# Mutating a minibinder against Caulobacter uracil phosphoribosyltransferase

Target, uracil phosphoribosyltransferase from Caulobacter sp.: MQGVTIVDHPLVRHKLTRMRDKQTSTKTFRALMRETATLLCYEVTRALPTHTVEIETPVGPTKAEEISGKKMVFAPILRAGLGMAEGMLDLVPSARVAHIGLFRDPVSLEAVEYYYKTPDDIADRLVIVVDPMLATGHTAVAAIARLKRSGVTDLRFVCLVASVQGVETLRAAHPDVPIWTAAVDAELNDHGYIVPGLGDAGDRTFGTR

Starting binder, 76 residues: GEVELVLSLEEAILFLKLFIYVATPKERKKYEKWLKLSQENIDSDMEIKAFFDPKDEKGPNPRFELRKATDKSRKQ

Backbone model:
């Protein structure tokens, strides 16, 4: 699929299998989500530019590399994205955080923003939008559109599992935004859940419902 | 009207820790109060309800309530 990276690593496949398993406890599911998000963050940042700096080790001076530019921003979509953002911050603790609260209006079926808070200079930064599930794609489309209205131009989207429909929807609306995921599943059920998926990631992370 | 989020105490702790990243000084004191309250009640039947006003131009200034969890909100 164009513009989609399926992160092909045996650790990612293994952890996702454990997350899919309905018998996996809430505590273990949360740990796996955090760990998998760290691995996905590693892949999403593979091509970041670096520059040379001069440092001194305990043994002596050397030239080494640091990531160029302003600190990146993780933008979890509330609430389920928080568990992934936690794992990404484990890897990149200097990152900034933005928060996007959207829900789907049950009548209009449109995304309704109830929360949006970002660093003031977010337009100048790489922004990685995070949601465990890319199901219908409508929430992701709305979140990315909102960030674009804030002037952001360097955007990436990361999820654990996407549906084919969710990928197509997001790619059609935002062809400039590449997607990283651990898996793409073929179908949505009548309730908009990804099949086979892993259930509701928020409920499984936090032990609700 | 306001948007409500019902959060288990584990959710609330993560939520509040991450909101502090974007907090103003005024907001930070509020989030730290509710973070401490959530941590102190972690082994109880309590949950947090967060209320957001979508029309708040300064971004979110959610208010919080600590309440006893209902059976529906705790189902596995």

The site mixes hydrophobic and charged surface. The binder's first helix lies across target Leu78, Leu82, Leu89, Val97 and His99, while its strands cover target Phe103, Tyr114 and Tyr115. Binder Glu11 and Glu27 form salt bridges with target Arg79 and Lys117, respectively.

All structures and outcomes here are computed, with no assay behind them. Each mutant is built on the incumbent, the best design so far, and compared with it.

## F15Y and F19R

F15Y with F19R is predicted to be unfavorable for binding. Both positions lie in the first helix, where Phe15 rests on target Leu82 and Phe19 on target Leu78, His99 and Tyr115. A hydroxyl and a charge may be costly to bury there, but the mutant cannot be placed reliably, so its contacts are unknown. The starting design stays.

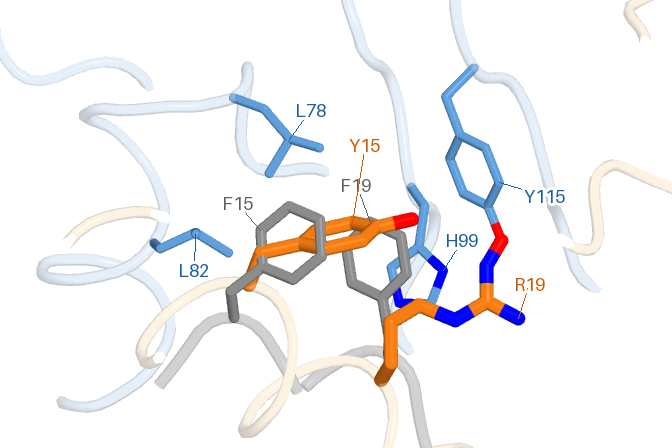
F15Y and F19R near target Leu78, Leu82, His99 and Tyr115, with old side chains gray, new ones orange and target residues blue. Here and below, any dashes link polar atoms that lie close in one sampled model; only those that persist from model to model count as bonds in the text.

## F19W and K75Q

Under F19W and K75Q, the interface is expected to weaken. Tryptophan may be too bulky for the space Phe19 fills. Binder Lys75, in the tail, bonds to target Arg209 backbone to backbone, which glutamine could also do. With no trustworthy pose, blaming size remains a guess, and neither mutation is kept.

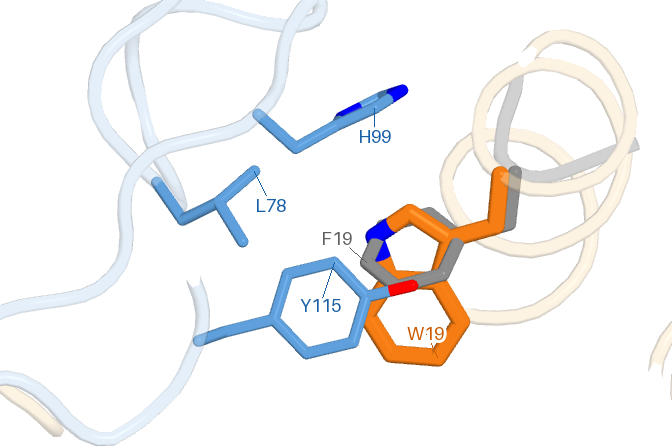
F19W beside target Leu78, His99 and Tyr115.

## L7F, S8P and P60N

Predicted affinity following L7F, S8P and P60N turns out much higher. In the first strand, Leu7 only grazes target Arg79, whereas Phe7 lies against both Arg79 and Phe206. In the adjoining loop, Pro8 settles onto target Phe206, which serine hardly reached. Loop residue 60 gives up its contact with target Tyr115, and binder Glu11 switches its salt bridge from target Arg79 to target Arg30.

Better nonpolar coverage around Phe206 is a plausible cause, though no single mutation can take the credit. All three enter the new incumbent.

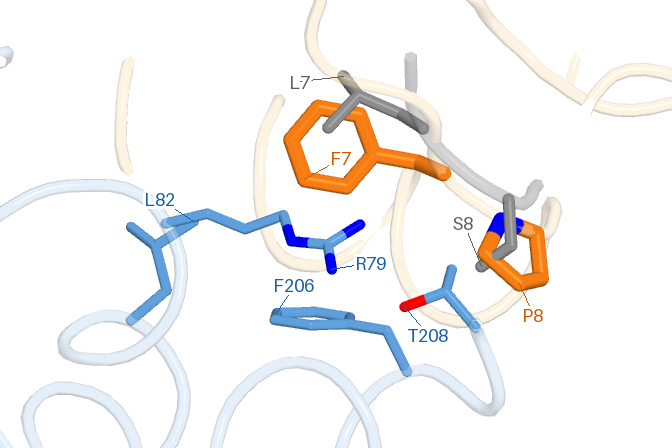
L7F and S8P with target Arg79, Leu82, Phe206 and Thr208.

## Y21M and V22Y

The change is Y21M plus V22Y, and the modelled hold on the target is far looser. Near the end of the first helix, Met21 keeps tyrosine's contacts with target Leu89 and Val97. Tyr22 adds hydrogen bonds to the target backbone at Val97 and Lys117 but loses valine's contact with Pro119. Farther off, binder Phe7 and Pro8 both leave target Phe206, so the larger ring may be shifting the whole binder. The incumbent stands.

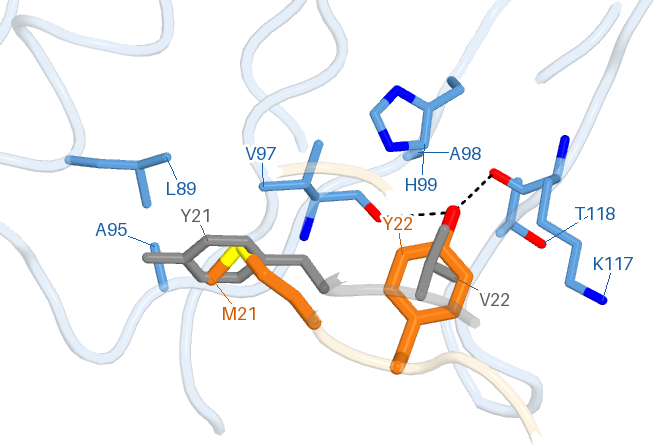
Y21M and V22Y among target Leu89, Val97, His99, Lys117 and Thr118.

## V6E, P8M and T24D

Together, V6E, P8M and T24D are computed to be strongly unfavorable. Strand residue 6 keeps its backbone hydrogen bond to target Arg79, and loop residue 24 loses only a glancing contact with target Lys117. Met8, however, merely brushes target Phe206 and Gly207. Losing proline's packing and rigidity may explain the drop, although the added charges could contribute. None is carried forward.

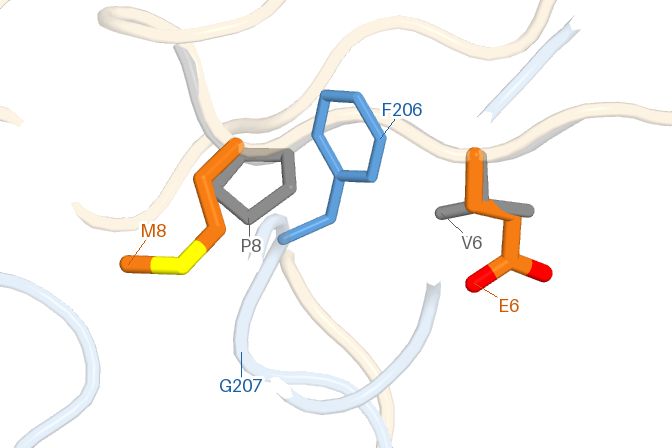
V6E and P8M with target Phe206 and Gly207.

## L14I and Y21R

With L14I and Y21R, the modelled interface becomes stronger. In the first helix, Ile14 keeps target Glu86 but loses Leu82. Arg21 preserves tyrosine's packing against target Leu89 and Val97 and adds hydrogen bonds to the backbone of Pro93 and Ala95. That is the likelier source of the gain, since arginine's stem can cover hydrophobic surface while its tip reaches carbonyls. This mutant becomes the incumbent.

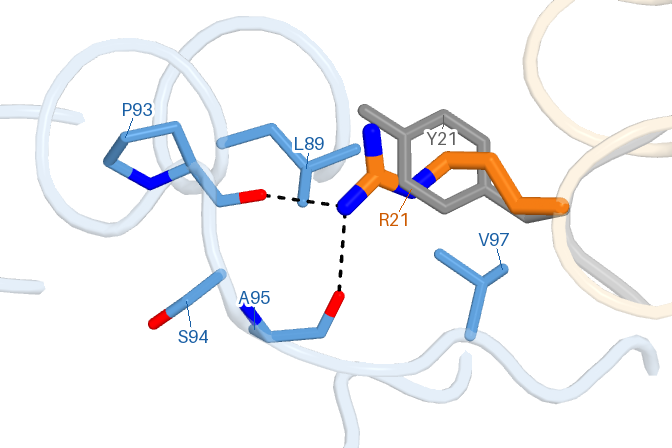
Y21R beside target Leu89, Pro93, Ser94, Ala95 and Val97.

## I14L and F19L

Computed affinity after I14L and F19L comes out higher. The restored Leu14 regains target Leu82. Leu19 keeps target His99 and Tyr115, gains a backbone hydrogen bond to His99 and releases Leu78. Binder Phe15 now reaches target Leu78 and His99, suggesting that a smaller residue at 19 lets the helix seat more snugly. Both mutations are kept.

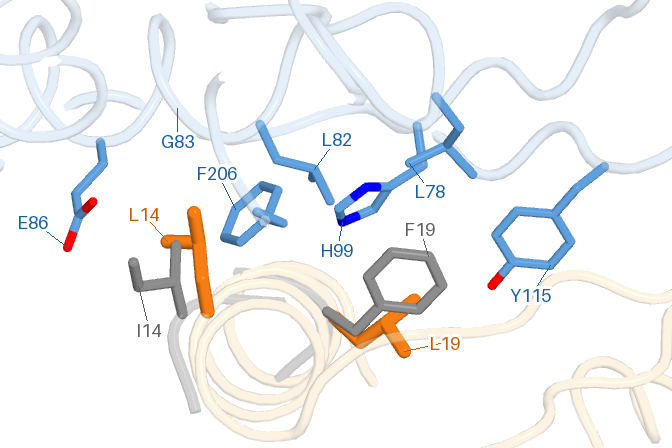
I14L and F19L with target Leu78, Leu82, Glu86, His99 and Tyr115.

## L14K, R21L and P54N

Making L14K, R21L and P54N loosens the binder's predicted hold. Lys14 loses target Leu82 and puts a positive charge near target Arg34. Leu21 cannot make arginine's hydrogen bonds and scarcely reaches target Leu89 and Val97. Loop residue 54 stays marginal, so the two helix mutations are the main suspects. The incumbent is unchanged.

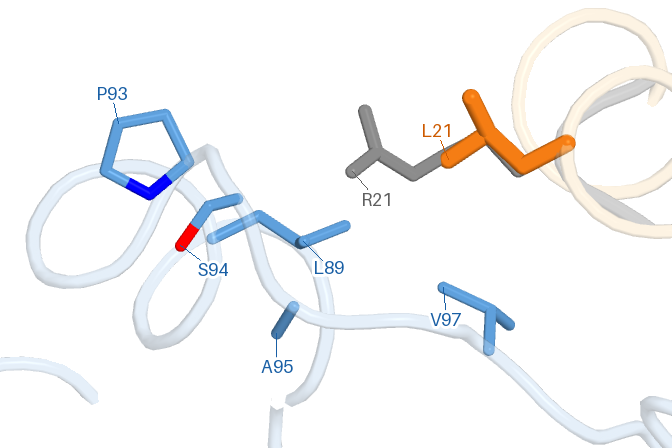
R21L beside target Leu89, Pro93, Ala95 and Val97.

## F7E, E11D and L19Q

The prediction for F7E, E11D and L19Q is very unfavorable. Glu7 replaces ring packing on target Arg79 with a salt bridge. Binder Glu11 pairs with Arg79 in the current incumbent, whereas Asp11 pairs with target Arg30. Gln19 hydrogen-bonds to target His99 and Tyr115.

Meanwhile, binder Leu5, Pro8 and Phe15 lose contact with target Tyr114, Phe206 and His99, respectively. The new polar bonds probably do not repay the lost packing and the cost of shedding water. All three mutations are dropped.

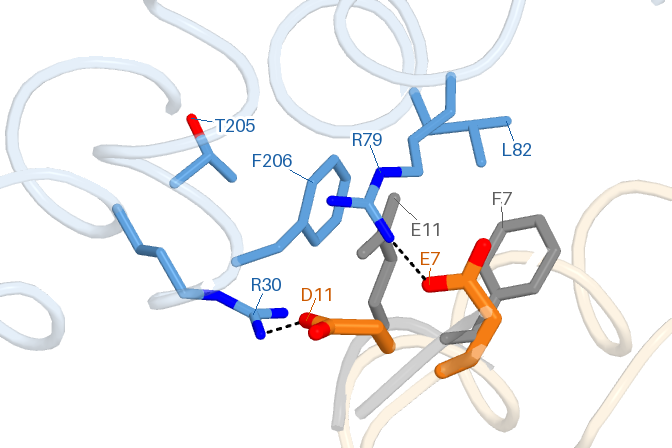
F7E and E11D with target Arg30, Arg79, Leu82 and Phe206.

## F7E and R21Q

Under F7E and R21Q, the interface is predicted to become much weaker. This time Glu7 hardly meets target Arg79, so that salt bridge looks undependable. Gln21 keeps target Val97 but loses Leu89 and the bonds to Pro93 and Ala95, perhaps because it is too short. Either mutation could drive the loss, and the incumbent remains.

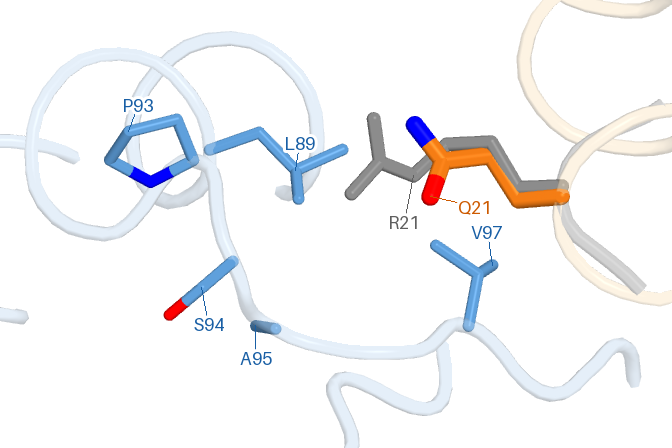
R21Q near target Leu89, Pro93, Ala95 and Val97.

## L5K, P62V and R74K

Expected affinity following L5K, P62V and R74K is essentially unchanged. In the first strand, Lys5 still lies against target Tyr114, presumably through its aliphatic stem, but leaves Arg79. In the loops, Val62 covers target Tyr115 as proline did, and Lys74 only skims the target's C terminus. Gains and losses elsewhere may cancel, and the incumbent is retained.

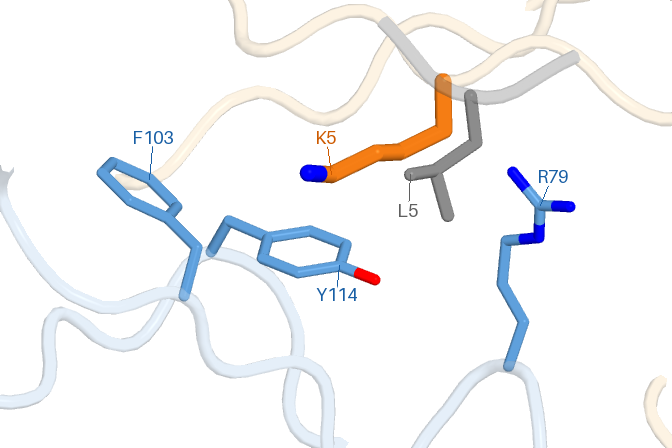
L5K with target Arg79, Phe103 and Tyr114.

## F7M and E10D

F7M with E10D leaves the modelled hold about as tight as before. Met7 makes less contact with target Arg79 than the ring did, and binder Pro8 slips off target Phe206. In the first helix, Asp10 preserves glutamate's salt bridge with target Arg30. New backbone bonds from binder Gln76 to target Gly207 and Thr208 may offset the losses. Neither mutation is adopted.

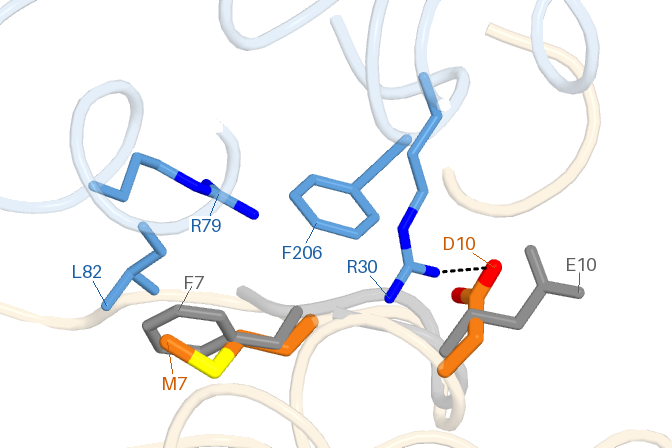
F7M and E10D near target Arg30, Arg79, Leu82 and Phe206.

## F7L and L14I

F7L and L14I have no appreciable predicted effect on binding. Leu7 largely withdraws from target Arg79, while Ile14 keeps target Leu82 and Glu86 and adds Phe206. Unless the effects cancel, either isomer serves at 14, which points to Y21R and F19L as the sources of the earlier gains. The incumbent stays.

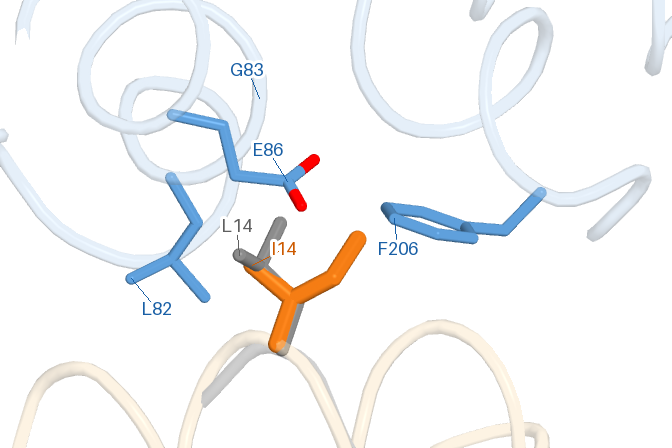
L14I with target Leu82, Gly83, Glu86 and Phe206.

## E11L and R21Y

With E11L and R21Y, the computed interface weakens. Leu11 lies against target Arg79 and Phe206 but cannot form glutamate's salt bridge. Tyr21 covers target Leu89 and Val97 without arginine's bonds to the target backbone. Packing survives at both positions, so the missing polar interactions are a reasonable explanation. The mutant is set aside.

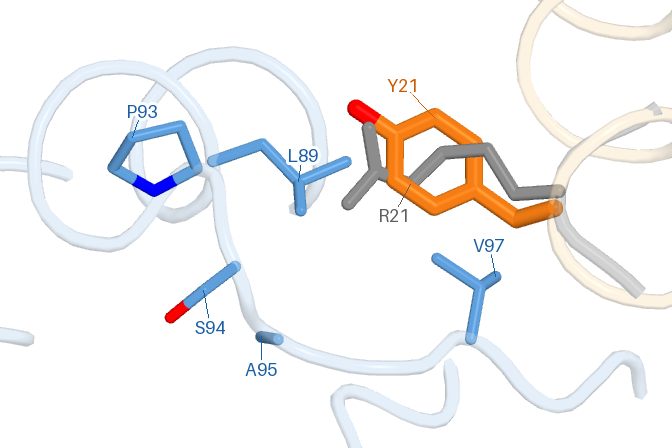
R21Y beside target Leu89, Pro93, Ala95 and Val97.

## L5M, I20L and M46K

Predicted affinity after L5M, I20L and M46K turns out about the same. Met5 touches target Arg79 and Tyr114 just as leucine does. Binder positions 20, in the first helix, and 46, in the second strand, make no lasting target contact before or after, which fits the neutral result. The incumbent holds.

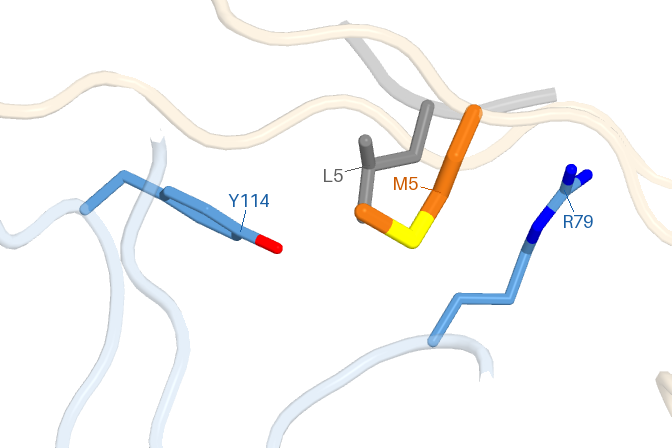
L5M with target Arg79 and Tyr114.

## What this target wants

The best design overall is the incumbent established by I14L and F19L. It differs from the start by L7F, S8P, F19L, Y21R and P60N, and its confidently modelled interface is predicted to be far better.

Final sequence: GEVELVFPLEEAILFLKLLIRVATPKERKKYEKWLKLSQENIDSDMEIKAFFDPKDEKGNNPRFELRKATDKSRKQ

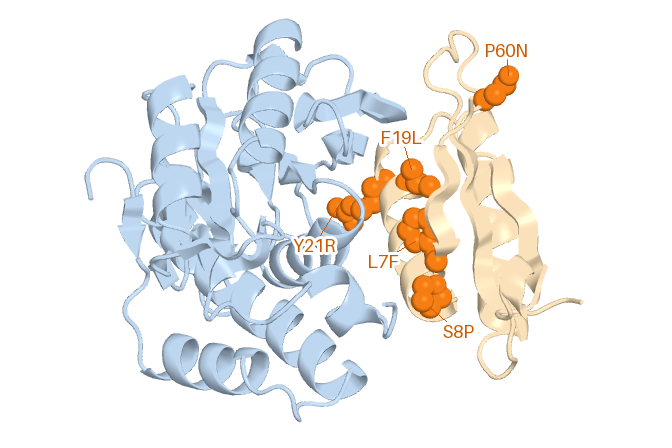
The whole final complex, with the target pale blue, the binder pale orange and side chains that differ from the start as orange spheres.

The predictions favor a hydrophobic face on the binder's first helix: leucine or isoleucine at 14 and phenylalanine at 15 around target Leu82, leucine at 19 against target His99 and Tyr115, and a compact valine at 22. At 21 they favor arginine, which both packs and bonds to the target backbone.

Around that core, they favor proline at 8 by target Phe206, a hydrophobic residue at 7 near target Arg79, and strand residues 3, 5 and 52 covering target Tyr114. Acidic binder residues at 10, 11 and 27 pair with target Arg30, Arg79 and Lys117, respectively.

Mutants predicted to bind less well carry polar or oversized residues at 19, lysine at 14, tyrosine at 22, glutamate at 7, or replacements for Pro8, Glu11 or Arg21. These mutations all come in combinations, so each warning is an inference. The broader pattern is to avoid gaining hydrogen bonds or salt bridges at the expense of existing packing.